Nanobody design against a bacterial DUF2442 domain-containing protein

Target sequence: MYIVEPWIVTVVRPLMGRTLEVEFRDGTTGSIDLHELIYSSDAGVFEALRDDDEFARVYIEHGAVTWPCGVDLAPDGMWAEITGKDPFEV

Starting nanobody: QVQLQESGGGLVQAGGSLRLSCAASAALKFFEKVGWYRQAPGKERAAAAAASRNGGTVAADSVKGRFTISRDNAKNTVYLQMNSLKPEDTAVYYCAAQRLFMSEYDYWGQGTQVTVSS

This is the structural model for those sequences.
Amino acid sequence: MYIVEPWIVTVVRPLMGRTLEVEFRDGTTGSIDLHELIYSSDAGVFEALRDDDEFARVYIEHGAVTWPCGVDLAPDGMWAEITGKDPFEV
Amino acid sequence: QVQLQESGGGLVQAGGSLRLSCAASAALKFFEKVGWYRQAPGKERAAAAAASRNGGTVAADSVKGRFTISRDNAKNTVYLQMNSLKPEDTAVYYCAAQRLFMSEYDYWGQGTQVTVSS
Repeated sequence: MYIVEPWIVTVVRPLMGRTLEVEFRDGTTGSIDLHELIYSSDAGVFEALRDDDEFARVYIEHGAVTWPCGVDLAPDGMWAEITGKDPFEV
Repeated sequence: QVQLQESGGGLVQAGGSLRLSCAASAALKFFEKVGWYRQAPGKERAAAAAASRNGGTVAADSVKGRFTISRDNAKNTVYLQMNSLKPEDTAVYYCAAQRLFMSEYDYWGQGTQVTVSS
């Protein structure tokens, strides 16, 4: 059985410490720690997520984790981090 | 700021080979994808090859079997081995990198010219 684009995000929940809990179309679940990205000197657009209220407003748009400020995350990268699998080989 | 610096371009006869190098100022493990793009005169920039953090590679149909992307994590360097070169491969070749969790390639090199003569 194939699952087309198994990394489509179906559930996201903000946790403490700039961490997300995520679930993907293929049923995989896991946590993604964004603290280093958000607080790095090269955070760029991710600086907006240093605001607790903005971080908490995370949602899903078109299968991707998104924030109202316009920042989004690549689903395949998160899926690869959690599963250890390679999106180029799915 | 991550910097990418290409080298290894030049003039080569059809049927020849070149190896392009891309030195990154940050460890390659912090990139989800690294890749090579090219832009021929009068054409839009197009992907040539890419490698994922976990070791997978892809190549455009026009270069499959001839171009191989690889990476050396100890040297923070990405390579493009180009074999069986054709005049149609003449282009500026750009190295690109995408940080973990980013939706787009966000670092680009300045480009290196490859010219393949008949």

The site combined the target's helical Phe46, Asp76, Glu81 and Phe88 with loop residues including Asp42, Asp72 and Asp86, making an acidic surface with hydrophobic patches. All changes were in the nanobody, numbered sequentially rather than by an antibody scheme. The structures and binding effects were all computed, not measured.

1. Ser52Phe, Asn54Arg and Phe101Gly came first. In CDR2, Ser52 hydrogen-bonded to target Asp86 and Asn54 to the Lys85 backbone; in CDR3, Phe101 lay against target Ile32, Leu34, Gly77, Met78 and Glu81. The predicted effect was strongly negative, with no reliable binding pose. Removing the ring probably emptied a hydrophobic pocket, though the CDR2 changes may have contributed.

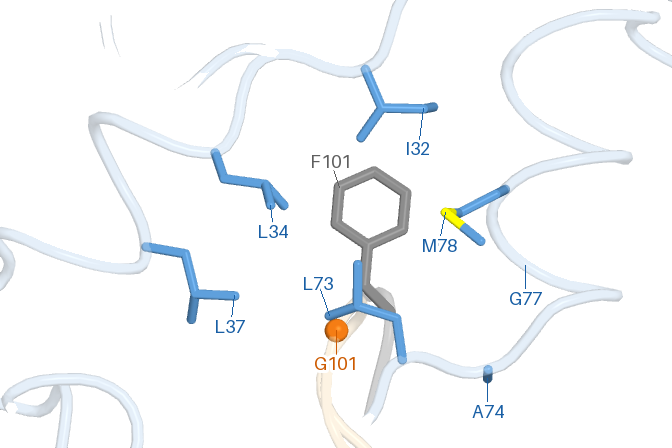
Phe101Gly overlaid on the earlier pose near target Ile32, Leu34 and Met78, with the old side chain gray, the new orange and target residues blue. The close-ups each come from a single predicted structure, whose polar contacts are dashed; the description keeps to bonds found in a majority of the models.

2. Lys33Asn, Ala50Ile and Val58Ala altered three residues touching target Phe88; Lys33, in CDR1, also formed a salt bridge with Asp76. Predicted affinity fell steeply, and the complex could not be placed confidently. Neutral asparagine cannot make that bridge, and the packing around Phe88 may also have suffered.

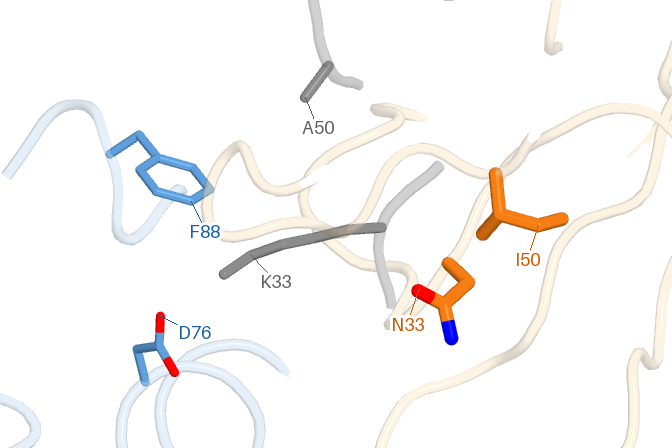
Lys33Asn and Ala50Ile with target Asp76 and Phe88.

3. Arg53Lys, Gly55Ser and Met102Tyr affected, respectively, a salt bridge to target Glu81, a backbone hydrogen bond to Asp86 and packing against Phe46. The calculation heavily disfavored the mutant and found no convincing pose. Keeping a positive charge at 53 was not enough to protect this combination.

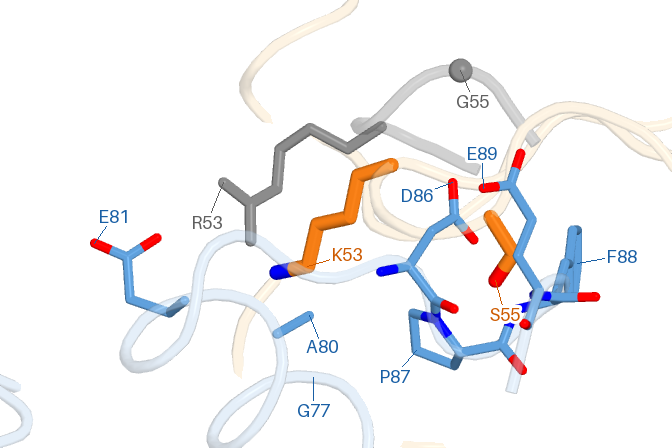
Arg53Lys and Gly55Ser overlaid on the earlier pose, near target Glu81 and Asp86.

4. Ala50Leu and Ser103Met replaced an alanine against target Phe88 and a serine hydrogen-bonded to Asp72. The pair was predicted to be advantageous and was carried forward. Leu50 still met Phe88, while Met103 lay along target Asp72, Leu73, Ala74 and Pro75. The broader packing plausibly outweighed the lost hydrogen bond.

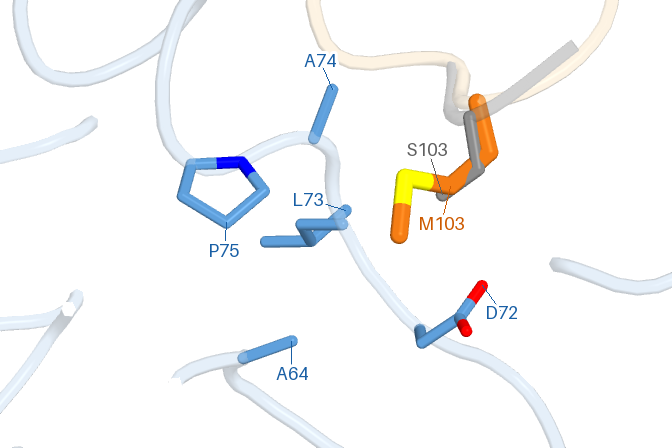
Ser103Met beside target Asp72 through Pro75.

5. Arg53Thr and Asn54Asp changed the partner of target Glu81 and an asparagine then bonding to the backbones of Ala80, Gly84 and Lys85. A large predicted loss followed, leaving the pose uncertain. Removing a positive charge and adding a negative one probably suited this acidic patch poorly.

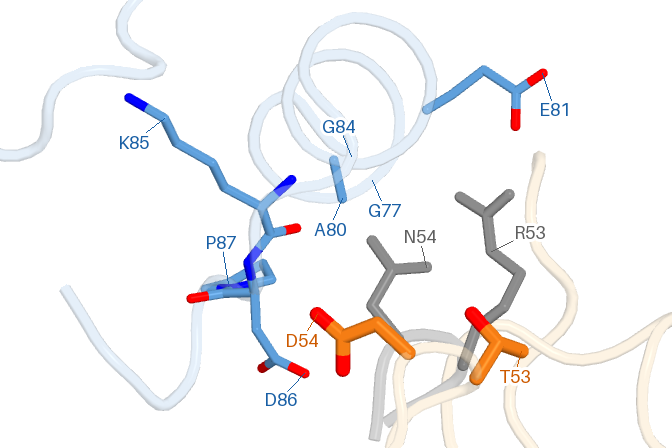
Arg53Thr and Asn54Asp overlaid on the earlier pose, near target Glu81, Lys85 and Asp86.

6. Gly55Ser returned with Thr57Phe. The Gly55 backbone bonded to target Asp86, while Thr57 only grazed Phe88. The mutant was predicted to be severely damaging and had no dependable pose. Both mutants carrying Ser55 had fared badly, hinting that this turn needed glycine's backbone freedom, though neither isolated that change.

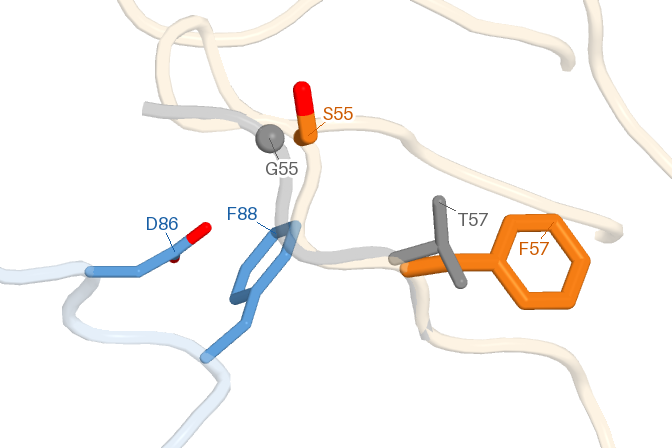
Gly55Ser and Thr57Phe near target Asp86 and Phe88.

7. Leu50Phe and Ser52Trp enlarged two neighbors of target Phe88, the serine also being bonded to Asp86, while Met102Ile changed the contact with Phe46. Predicted affinity fell sharply, and no credible complex emerged. Two added aromatic side chains may have crowded Phe88, and tryptophan could not reproduce the short hydroxyl contact.

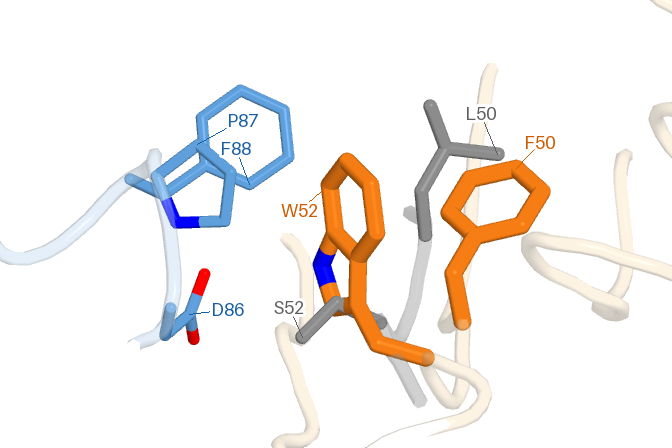
Ser52Trp and Leu50Phe near target Asp86, Pro87 and Phe88.

8. Lys33Arg, Asn54Phe and Val58Lys changed the bridge to target Asp76, the hydrogen bonds to the backbone around Lys85, and a Phe88 contact. The calculation favored this mutant, which became the best design so far. Arg33 kept the bridge, both Arg33 and Lys58 touched Phe88, and Phe54 covered Ala80, Gly84, Lys85 and Asp86. That packing and the extra positive charge may have offset the lost hydrogen bonds, including Gly55's, and the loss of Glu32's contact with target Gly77.

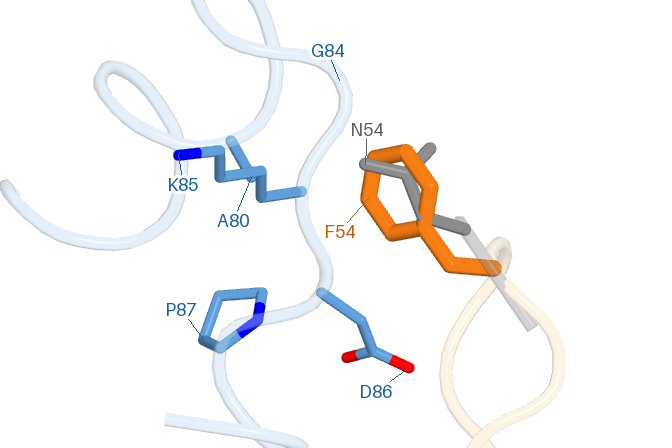
Asn54Phe with target Ala80, Gly84, Lys85 and Asp86.

9. Ala51Gly, Met103Arg and Tyr107Arg came next. Ala51 brushed target Phe88, Met103 lay along Asp72 through Pro75, and Tyr107 hydrogen-bonded to Asp42. The result was a predicted gain, and all three changes were kept. Arg103 formed a salt bridge with Asp72 while retaining most of the packing, Arg107 paired with Asp42, and the nanobody's Gln1 also reached Asp42. Charge complementarity seemed the likeliest explanation, since Gly51 remained peripheral.

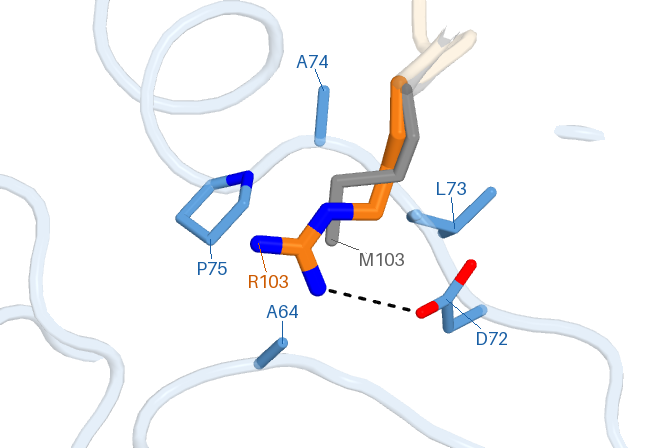
Met103Arg with target Asp72, Leu73 and Ala74.

10. Arg53Ser, Lys58Ala and Arg103Ser removed three positive side chains, which had met target Glu81, Phe88 and Asp72, respectively. The predicted effect was markedly negative. Ser53 made no lasting contact, Ala58 hardly reached Phe88, and Ser103 offered only a hydrogen bond to Asp72. A new backbone bond from nanobody Val2 to Asp42 apparently could not replace two salt bridges and the packing.

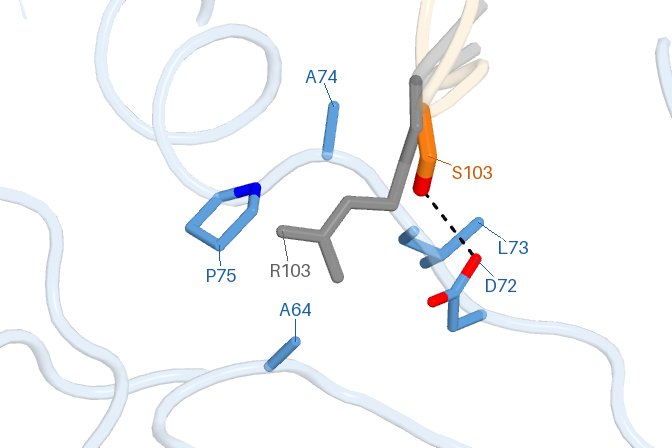
Arg103Ser near target Asp72, Leu73 and Ala74.

11. Glu32Arg changed a CDR1 residue skimming target Gly77, Ala80 and Pro87, while Arg103Met replaced the partner of Asp72. Predicted affinity fell. Arg32 bridged to Asp76 and Met103 regained Pro75, but the Asp72 bridge vanished and Phe54 lost target Lys85. Since Arg33 already engaged Asp76, a second arginine there may have been poor compensation.

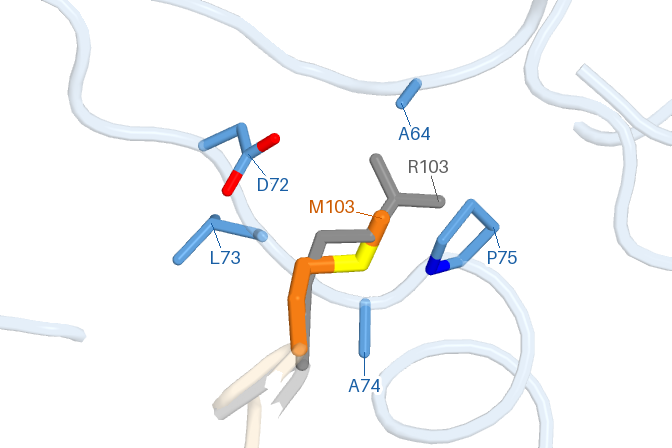
Arg103Met beside target Asp72 through Pro75.

12. Gly51Ala, Phe54Asn and Arg103Ser restored starting residues at the edge of target Phe88, over the Lys85 loop and opposite Asp72. The calculation disfavored the reversion. Asn54 bonded to the Gly84 and Lys85 backbones, Ser103 to Asp72, and Gly55 once more to Asp86. These hydrogen bonds seemed worth less than the larger side chains' packing and salt bridge.

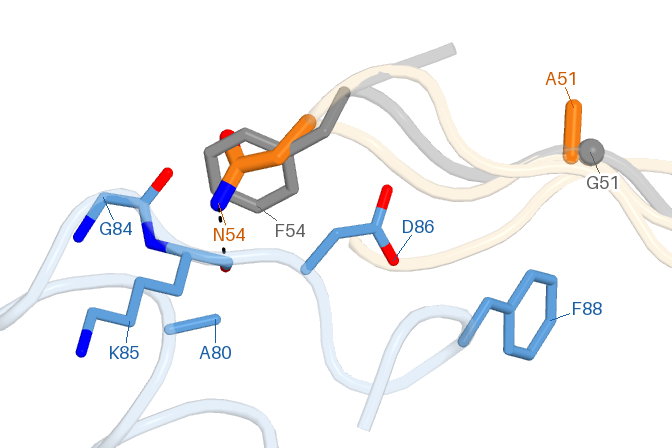
Phe54Asn and Gly51Ala near target Gly84, Lys85, Asp86 and Phe88.

13. Gly51Thr, Phe54Met and Gly56Ser altered a glancing contact with target Phe88, the ring over the Lys85 loop and a glycine whose backbone bonded to Asp86. There was a predicted loss. Yet Met54 touched the same residues as the ring, Thr51 remained marginal, and Ser56 added hydrogen bonds to Asp86 and Glu89. The contacts did not explain the result; replacing two glycines might have strained CDR2.

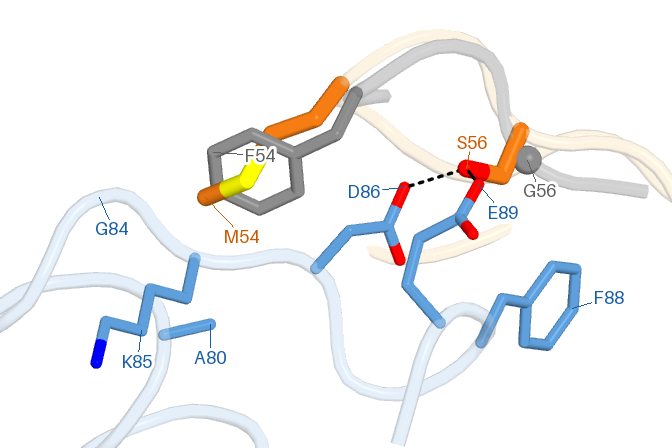
Phe54Met and Gly56Ser near target Lys85, Asp86 and Glu89.

14. Leu50His, Phe54Gly and Arg103Leu replaced residues facing target Phe88, the Lys85 loop and Asp72. The combination was predicted to be damaging. His50 still touched Phe88, but Gly54 scarcely reached Asp86, and Leu103 met only Leu73 and Ala74. Reduced coverage and the missing salt bridge probably both mattered.

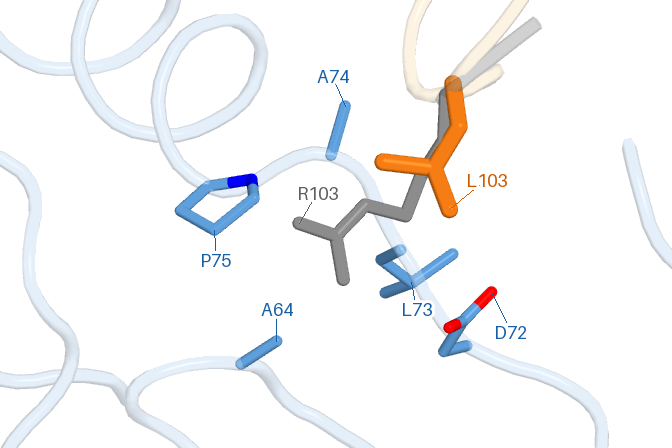
Arg103Leu near target Asp72, Leu73 and Ala74.

15. Glu32Arg, at the lightly contacting position near target Gly77, was paired with Arg107Tyr, at the bridge to Asp42. The predicted effect was negative. Arg32 again reached Asp76 and Tyr107 hydrogen-bonded to Asp42, while Gln1, Phe54 and Arg103 each lost a contact. As in mutant 11, gaining a bridge to Asp76 apparently did not repay losing one elsewhere, although Arg32 itself might have been unhelpful.

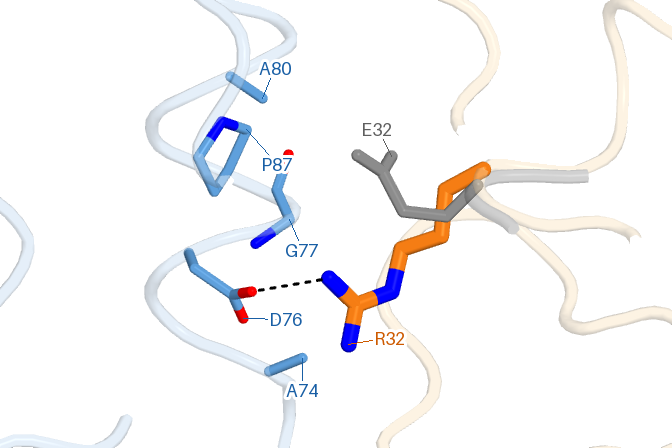
Glu32Arg near target Asp76, Gly77 and Ala80.

16. Gly51Asn, Gly56Phe and Arg103Lys changed residues that grazed target Phe88, bonded to Asp86 and bridged to Asp72, respectively. Predicted affinity dropped a long way. Lys103 preserved the arginine's contacts, so suspicion fell on CDR2. There Phe56 rested on Asp86, Phe88 and Glu89 without the backbone bond, Asn51 made no persistent contact, and Leu50 lost Phe88.

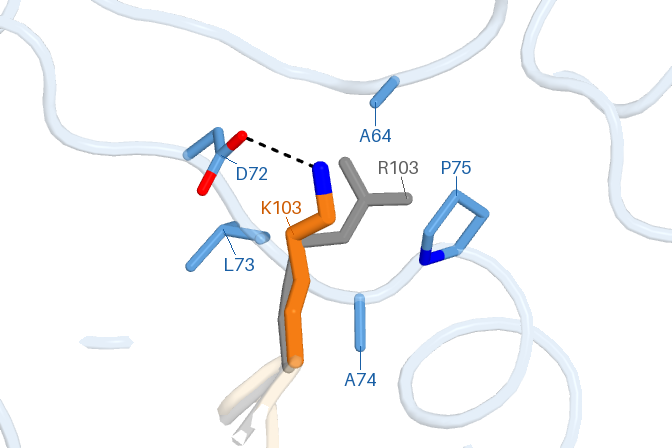
Arg103Lys with target Asp72, Leu73 and Ala74.

17. Leu50Phe, Phe54Tyr and Phe101Glu altered the packing against target Phe88, the Lys85 loop and the Ile32, Leu34 and Met78 pocket. The calculation strongly disfavored them and gave no trustworthy pose. Burying a carboxylate among hydrophobic residues beside Glu81 would probably be costly, though Phe50 had also appeared in the disfavored mutant 7.

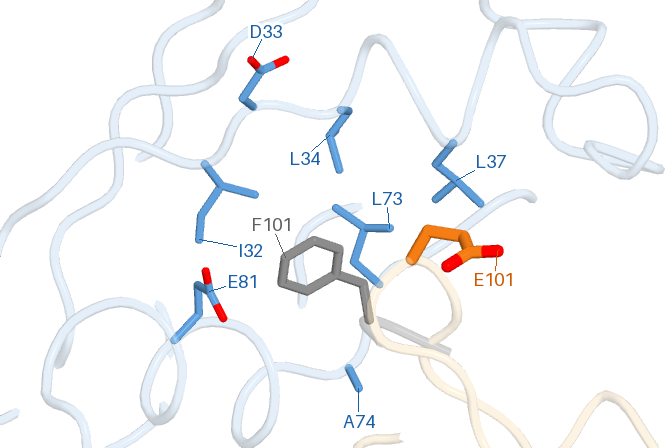
Phe101Glu overlaid on the earlier pose, near target Ile32, Leu34 and Glu81.

18. Arg33Met, Phe54Gln and Phe101Asn replaced the partner of target Asp76 and the rings on the Lys85 loop and in the Leu34 pocket. The predicted loss was large, with the binding mode unresolved. All three mutants lacking Phe101 had behaved this way, suggesting an anchoring role, although each carried other changes.

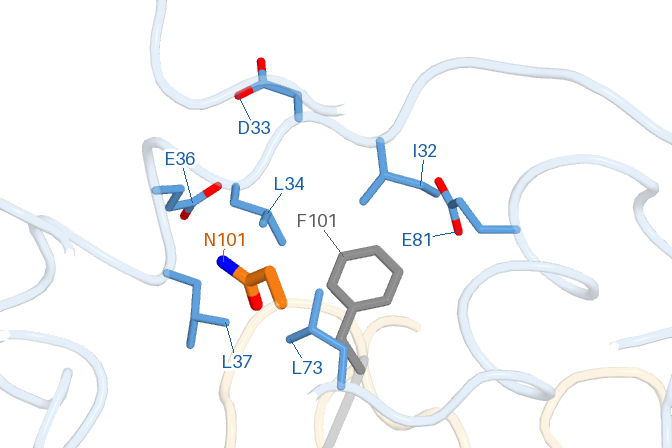
Phe101Asn overlaid on the earlier pose, near target Ile32, Leu34 and Glu81.

Mutant 9 was the best design overall, with a confidently modelled interface and a large predicted gain over the start. It carried Lys33Arg, Ala50Leu, Ala51Gly, Asn54Phe, Val58Lys, Ser103Arg and Tyr107Arg.

Final nanobody: QVQLQESGGGLVQAGGSLRLSCAASAALKFFERVGWYRQAPGKERAAAALGSRFGGTKAADSVKGRFTISRDNAKNTVYLQMNSLKPEDTAVYYCAAQRLFMREYDRWGQGTQVTVSS

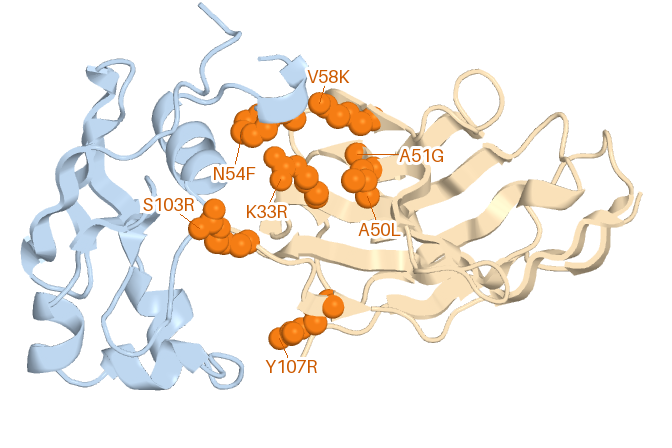
The final complex, target pale blue and nanobody pale orange, with side chains differing from the start as orange spheres.

Although no change was tested alone, the predictions favored hydrophobic contacts surrounded by positive charges. Nanobody Phe101 filled the pocket at target Ile32, Leu34 and Met78, Met102 met Phe46, Leu50 and Lys58 flanked Phe88, and Phe54 covered the Lys85 loop. Arginines at 33, 53, 103 and 107 paired with target Asp76, Glu81, Asp72 and Asp42, respectively, with Arg99 also engaging Asp42. Small residues suited the rest of CDR2: Ser52 and Gly56 bonded to target Asp86, with glycine also at 51 and 55. The predictions argued against combinations that put glycine or polar residues at 101, aromatics at 50, 52 or 56, or an acid at 54, or that gave up established salt bridges, even for new contacts elsewhere.